The surface that the binder came to cover on vesicle-associated membrane protein 714, from rosids, consisted of several β-strands and the loops around them. The binder was a nanobody (VHH) of 117 residues. All structures and effects described here were computed, and none was measured by experiment.

Target sequence: MAILYALVARGTVVLSEFSAVSGNTGAVARRILEKLPAEADSRLCFSQDRYIFHILRADGLAFLCMANDTFGSL

Starting nanobody: QVQLQESGGGLVEAGGSLRLSCLGSGLISSLLRMGWFRQAPGKEREFVASIFIVSGTTNYADSVKGRFTISRDNAKNTVYLQMSSLKPEDTAVYYCAGQDYNLHTVWGQGTQVTVSS

Predicted structure:
């Protein structure tokens, strides 16, 4: 699994981020973060626009990482 | 290691219905998601539907939305594809796929679905 982008945030405020690629991955990730419900500790995994997102919420922090979605690629 | 076995394929007239099953040899609850892909003669394998095992969130190819429904039954260790309003264009070998949390994909051997006009 190759990570394209990762962030740590408190609410919608990004505390730290990493991008392995140039382009708009940070903007996509921040848009996803803004749409998530703020209230629940949770582990979320979903796909959108050929990316797969893993999000962990714990202790008032959100951890998000983003990779290419290769499900079904041979 | 999870192994997957499809069943339920066959010959059906256009407008008909079939239900495909995908039985796991290991617990499918250990997988991130499962899905169905299909390959018609002379064409590339294409995505049909998927389900994230924990959340139950589903995704569908545009060509099957409204006609096909993916579901899971963790107690039976099985994922289903309910196909209705079948068209000749749905004729293909249907493959079950499972993806683990390391994003590795395992494939079934496939089941033939043939829709006659």
């Amino acid at each position: 699994m190759a990570i394209l982008y990762a962030l740590v945030a408190r609410g919608t405020v990004v505390l730290s981020e990493f991008s392995a690629v140039s382009g708009n991955t940070g903007a996509v990730a921040r848009r996803i973060l803004e749409k998530l419900p703020a209230e629940a500790d949770s582990r979320l995994c979903f796909s959108q626009d050929r990316y797969i997102f893993h999000i962990l919420r714990a202790d008032g922090l959100a951890f998000l990482c983003m990779a290419n979605d290769t499900f079904g690629s041979l | 290691q999870v192994q997957l076995q499809e069943s339920g394929g066959g010959l059906v007239e256009a407008g008909g219905s079939l239900r495909l099953s995908c039985l796991g040899s290991g617990l499918i609850s250990s997988l991130l998601r499962m899905g169905w892909f299909r390959q018609a003669p002379g064409k590339e394998r294409e995505f049909v539907a998927s389900i994230f095992i924990v959340s139950g969130t589903t995704n569908y190819a545009d060509s099957v939305k409204g006609r096909f429904t993916i579901s899971r039954d963790n107690a039976k260790n099985t994922v289903y594809l309910q196909m209705s309003s079948l068209k000749p264009e749905d004729t293909a070998v249907y493959y079950c796929a499972g993806q683990d949390y390391n994003l590795h994909t395992v494939w079934g051997q496939g089941t033939q679905v043939t829709v006659s006009s």

On the target, the strands contributed R43 to S47, I52 to H54 and C65 to A67, and the loops M1, I3, D69, F71, G72 and L74. Numbering ran sequentially along each chain, without an antibody scheme. Every replacement was made in the best binder so far, called the reference, and judged against it.

## Trial 1: N59Y

N59Y put an aromatic ring in CDR2. The starting design had no reliable placement on the target, so N59 had no assignable partners. The substitution was predicted to be about neutral with respect to affinity and was not kept. The placement remained uncertain.

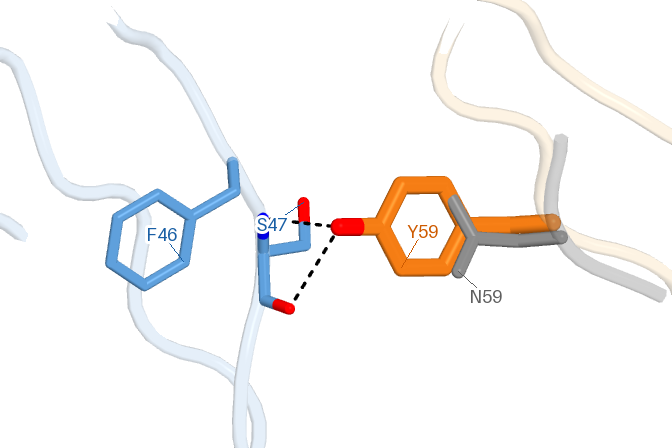
N59Y with target F46 and S47, showing the old side chain in gray, the new one in orange and target residues in blue. The close-ups each come from a single predicted structure, whose polar contacts are dashed; the text follows the consensus of the predictions, so the two can differ.

## Trial 2: R33V and G35M

R33V removed a charge from CDR1, and G35M added a long side chain; neither original residue had known contacts. The binder was now expected to bind less readily, and the pair was dropped. No dependable complex emerged to explain why.

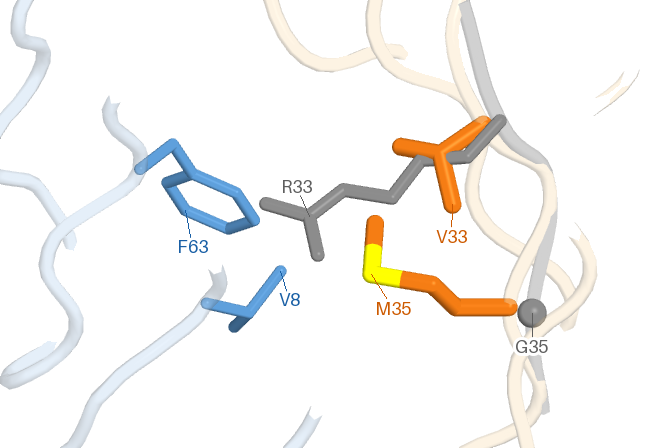
R33V and G35M with target V8 and F63, the old binder superimposed on the new pose.

## Trial 3: R33Y and T105Y

Tyrosines replaced R33 in CDR1 and T105 in CDR3, whose partners were undefined. This form was modelled as gripping the target less tightly and was set aside. Its position was too uncertain to interpret either ring.

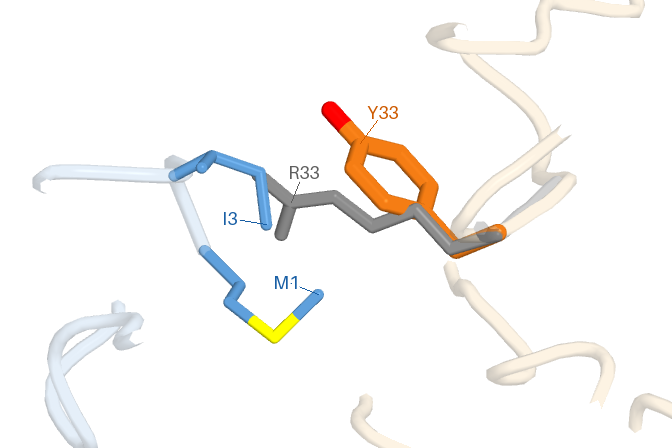
R33Y with target M1 and I3, the old binder superimposed on the new pose.

## Trial 4: L32K and A97R

L32K in CDR1 and A97R in CDR3 put positive charges in place of nonpolar residues with no established contacts. Carrying both, the binder was impaired in predicted binding, and the reference stood. The variant likewise lacked a settled orientation, leaving the cause open.

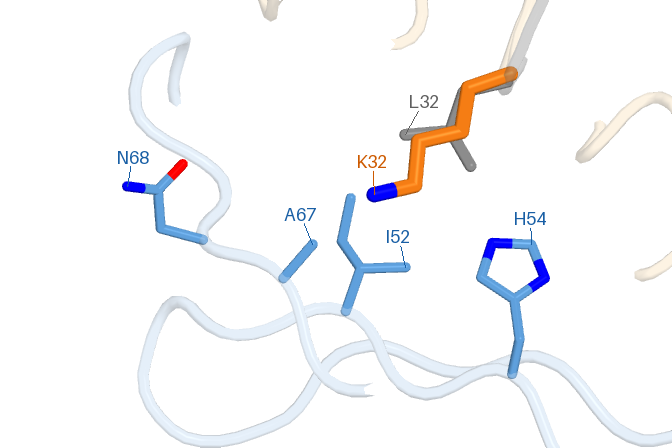
L32K with target I52, H54, A67 and N68, the old binder superimposed on the new pose.

## Trial 5: L32Y and G35L

L32Y and G35L enlarged two CDR1 residues whose partners were still unknown. Modelling suggested that the binder lost affinity, so the starting design remained the reference. Again, there were no trustworthy contacts to supply a reason.

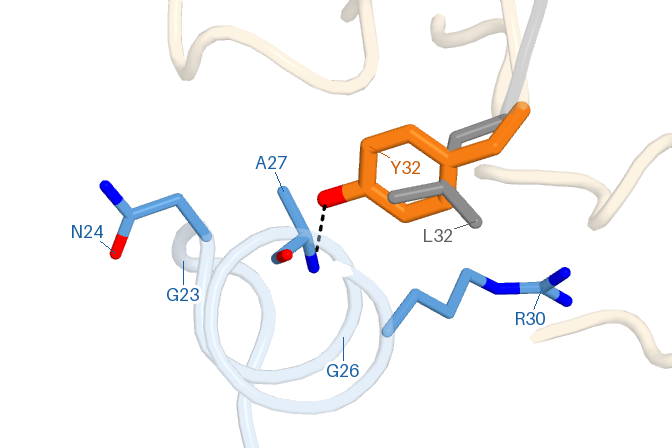
L32Y with target G23, N24, G26, A27 and R30, the old binder superimposed on the new pose.

## Trial 6: L32V and T105I

L32V shortened a CDR1 side chain, and T105I exchanged a polar CDR3 residue for a hydrophobic one; neither original had defined contacts. The substitutions enhanced predicted affinity, and this design became the reference.

The binder now had a definite placement, with V32 against target C45 and I105 against target F71 and L74. Valine may have fitted the strand surface better, while isoleucine probably suited the nonpolar loop residues. Their separate contributions were not resolved.

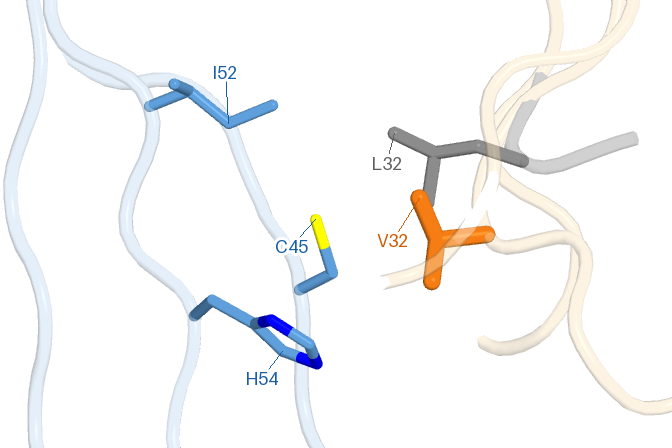
L32V with target C45, I52 and H54.

## Trial 7: R33L and L103M

R33L was paired with L103M in CDR3. R33 had formed a salt bridge with target D69 and lain against target F71, while L103 had touched target M1 and I52. The binder was now expected to bind far less readily, and neither replacement was kept.

The variant could no longer be placed reliably. Loss of the salt bridge was a plausible cause, since leucine offered no charge to pair with aspartate, although the flexible methionine may also have mattered.

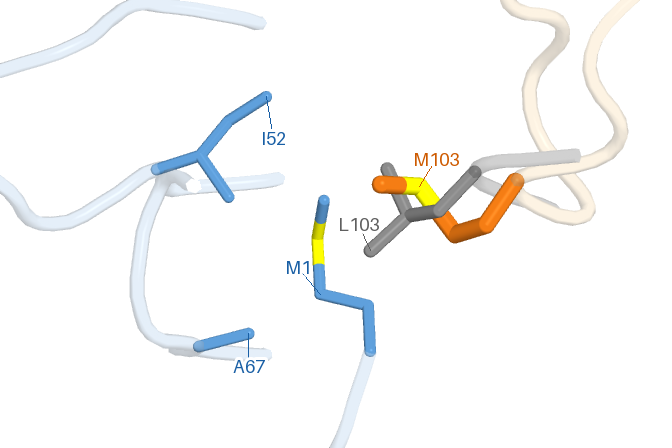
L103M with target M1, I52 and A67, the variant superimposed on the earlier design's pose.

## Trial 8: F52Q and Q99M

F52Q replaced a CDR2 ring that had covered target C45, F46 and S47, and Q99M altered a CDR3 neighbour of target F71. This form gripped far less tightly in the prediction and was discarded.

No clear binding mode survived. A polar amide was probably a poor substitute for a flat ring lying along a strand, but that effect could not be separated from Q99M.

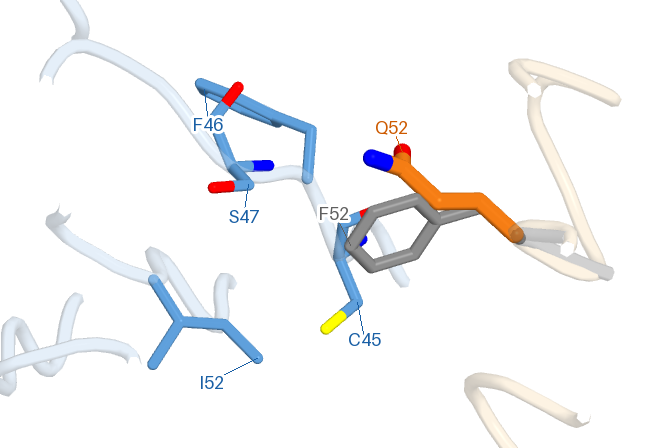
F52Q with target C45, F46, S47 and I52, the variant superimposed on the earlier design's pose.

## Trial 9: Q99L

Q99L alone changed the glutamine that had rested against target F71. With leucine there, the binder was greatly impaired in computed binding, and Q99 was retained.

This single replacement left the complex ill defined. Contact with an aromatic ring was thus no guarantee that a more hydrophobic residue would help. Glutamine's reach or polar tip may have supported the local structure, although its target contact did not reveal how.

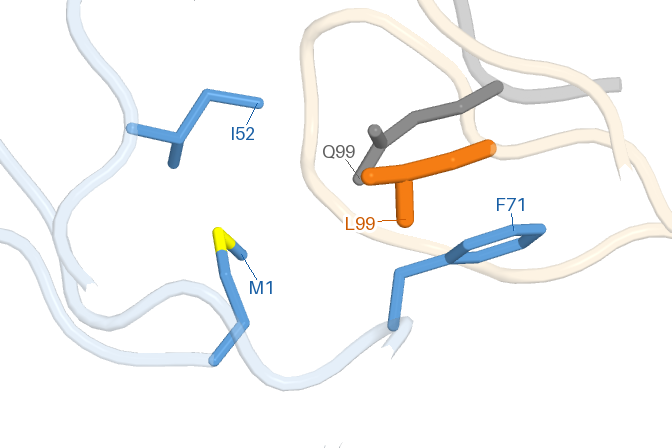
Q99L with target M1, I52 and F71.

## Trial 10: F52L and I105T

F52L removed the ring over target C45, F46 and S47, while I105T restored threonine where isoleucine had met target F71 and L74. Modelling indicated a large loss of affinity, and the reference stood.

The variant had no dependable placement. Both replacements reduced nonpolar surface, so poorer packing on the strand, the loop or both was a reasonable explanation.

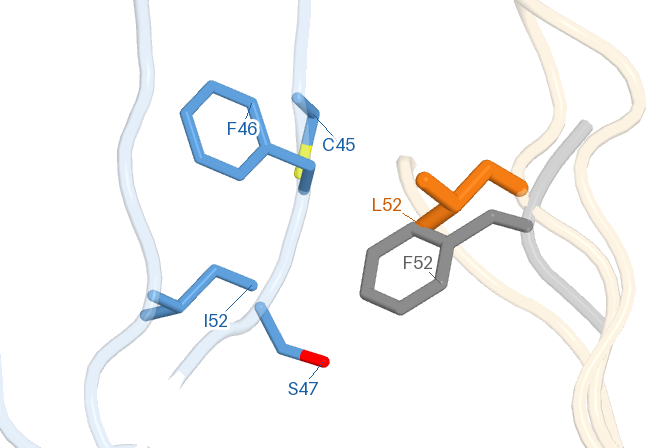
F52L with target C45, F46, S47 and I52.

## Trial 11: M34W and Q99R

M34W enlarged a CDR1 residue that had only grazed target F71, and Q99R added charge where glutamine had leaned on the same ring. The substitutions sharply reduced predicted affinity and were dropped.

New contacts could not be assigned. Crowding around target F71 was possible, but trial 9 suggested that losing glutamine might itself have sufficed.

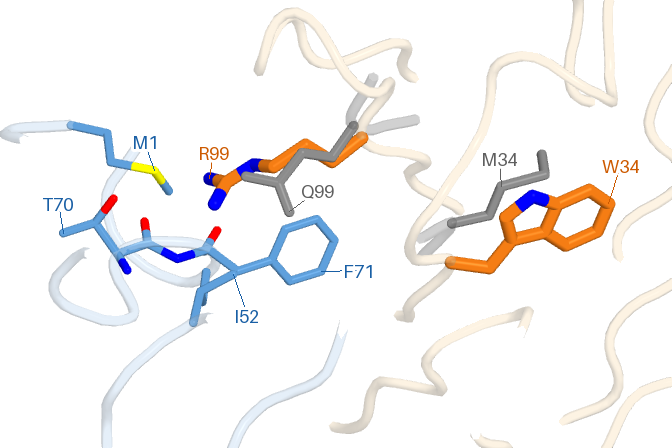
Q99R and M34W with target M1, I52, T70 and F71.

## Trial 12: S29G and Y101S

S29G and Y101S trimmed side chains in CDR1 and CDR3. S29 had brushed target R43; Y101 had lain against target R43 and H54, with a backbone hydrogen bond to the latter. The binder was expected to bind about as before, and the reference was unchanged.

G29 made a backbone hydrogen bond to target R43, and S101 kept the one to target H54 while losing the ring's packing. Either the ring contributed little or the bond at position 29 offset its loss.

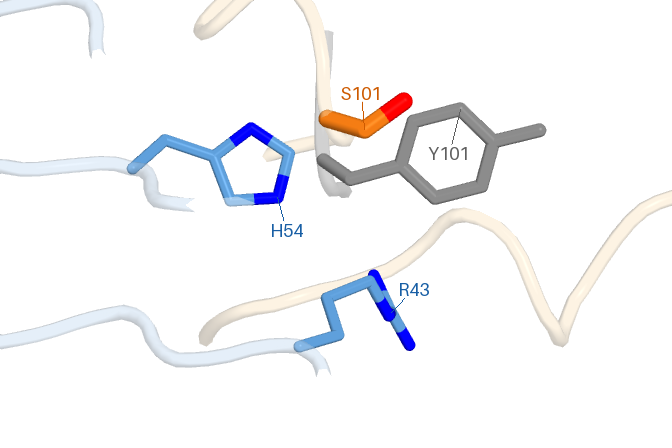
Y101S with target R43 and H54.

## Trial 13: G35Y and I105N

G35Y added a ring where glycine had scarcely reached target F71, and I105N replaced the isoleucine beside target F71 and L74. This form was predicted to hold the target far less tightly and was not kept.

Its orientation became uncertain. Tyrosine may have occupied room needed by target F71, and asparagine probably matched the hydrophobic loop poorly; either could have explained the result.

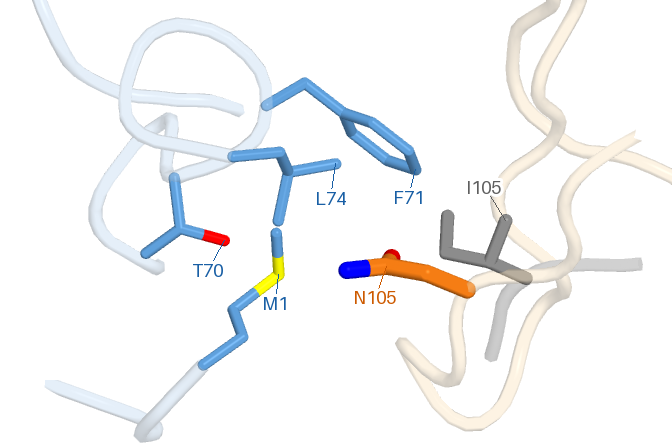
I105N with target M1, T70, F71 and L74.

## Trial 14: L103F

L103F put an aromatic ring where leucine had touched target M1 and I52. Carrying it, the binder was improved in predicted binding and became the reference.

F103 kept those partners and also reached target I3, H54, C65 and A67. Elsewhere, binder F52 gained contact with target I52, while binder Y101 lost its packing against target R43. The larger, flat side chain apparently filled a mostly nonpolar hollow that leucine had only partly occupied.

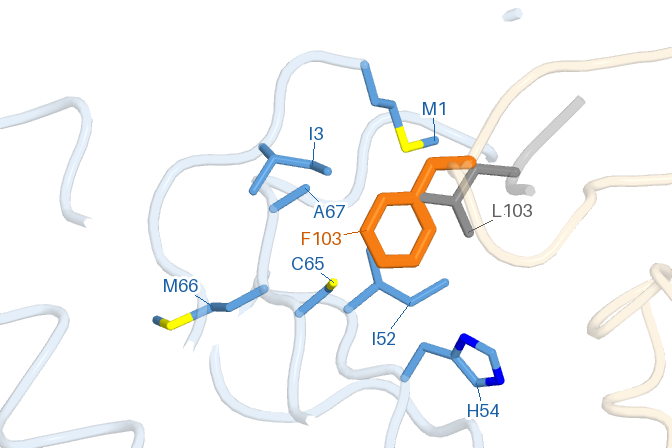
L103F with target M1, I3, I52, H54, C65, M66 and A67.

## Trial 15: V54Y and H104D

V54Y in CDR2 accompanied H104D in CDR3. V54 had made only glancing contact with target R43, and H104 had no consistent partner. Modelling suggested that the binder gained affinity, and both replacements entered the reference.

Y54 hydrogen-bonded to target R43 and lay along target R43, L44 and C45, while D104 hydrogen-bonded to the backbone of target M1. Binder F103 also reached target F53, although a backbone hydrogen bond between binder S29 and target R43 was lost. Engaging these underused positions probably helped, but neither could be credited alone.

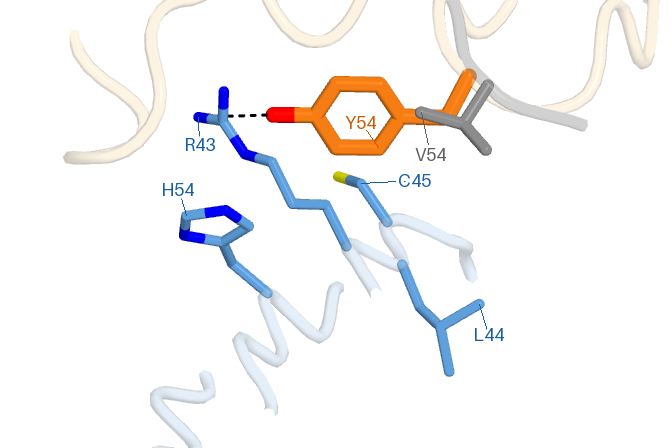
V54Y with target R43, L44, C45 and H54.

## Trial 16: G35K and F103Q

G35K and F103Q introduced a charge and an amide. G35 had lightly touched target F71, and F103 had nestled among target M1, I3, I52 to H54 and C65 to A67. The binder was now predicted to bind far less readily, and the pair was rejected.

No reliable complex remained. Glutamine probably could not reproduce the ring's nonpolar packing, and lysine may have crowded target F71.

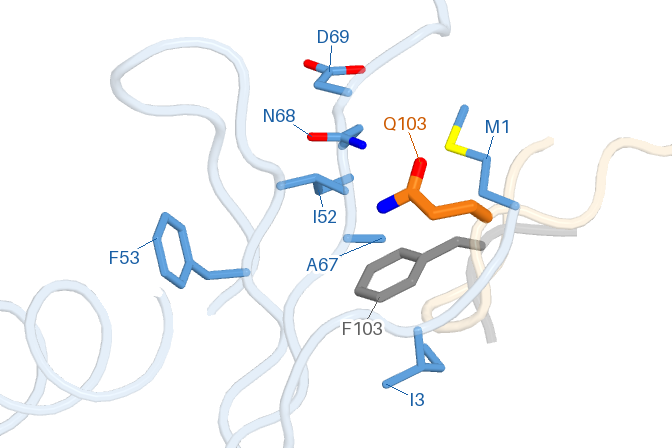
F103Q with target M1, I3, I52, F53, A67, N68 and D69, the variant superimposed on the earlier design's pose.

## Trial 17: R33Y and F103Y

R33Y replaced the arginine that had engaged target D69 and F71, and F103Y added a hydroxyl to the ring seated among target M1, I3 and the strands. This form had a far weaker computed grip, and the reference stood.

Its contacts could not be established. Losing the salt bridge, burying a hydroxyl in nonpolar surroundings, or both may have been responsible.

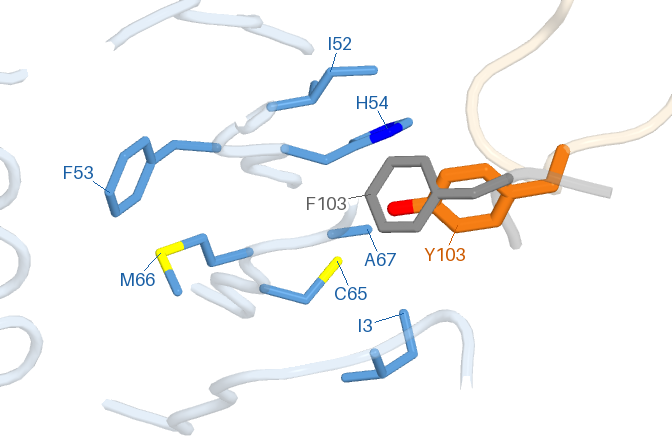
F103Y with target I3, I52, F53, H54, C65, M66 and A67.

## The resulting interface

The best design was that of trial 15, carrying L32V, V54Y, L103F, H104D and T105I. It was predicted to bind far better than the starting nanobody, through a confidently modelled interface.

Final nanobody: QVQLQESGGGLVEAGGSLRLSCLGSGLISSLVRMGWFRQAPGKEREFVASIFIYSGTTNYADSVKGRFTISRDNAKNTVYLQMSSLKPEDTAVYYCAGQDYNFDIVWGQGTQVTVSS

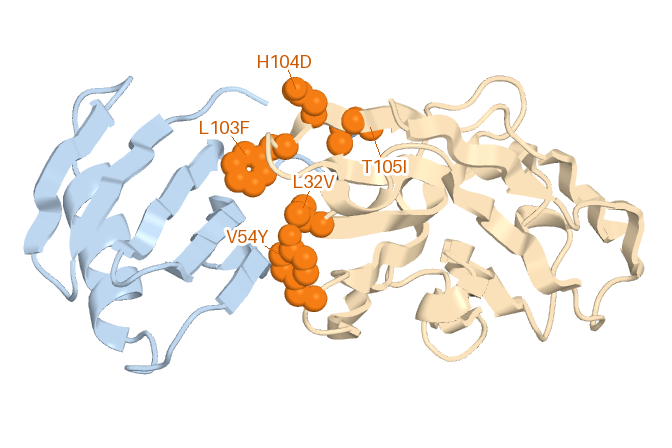
The whole final complex, with the target in pale blue, the binder in pale orange and side chains that differ from the start as orange spheres.

Over the target's strands, the predictions favored aromatic and compact hydrophobic side chains. The clearest case was phenylalanine at binder position 103, in the hollow around target I3, I52 and A67. Binder V32, F52 and Y54 covered the strand around target C45, though each was tested only alongside another replacement.

At the target's F71 and L74 loop, the favored arrangement combined a hydrophobic I105 with glutamine at position 99. Binder S50 and the framework aromatics F37, F47 and W107 completed the packing, and binder R45 hydrogen-bonded to the backbone of target L74. Further polar links joined binder R33 to target D69, binder Y54 to target R43, and binder D104 to the backbone of target M1.

The predictions disfavored leucine at binder position 99. On the weaker evidence of paired replacements, they also argued against removing R33 or F52, adding bulk at positions 34 and 35, or placing polar groups at 103 and 105. Overall, they favored nonpolar side chains fitted to the target's strands and loop, with room left for target F71 and polar partners kept for target D69 and R43.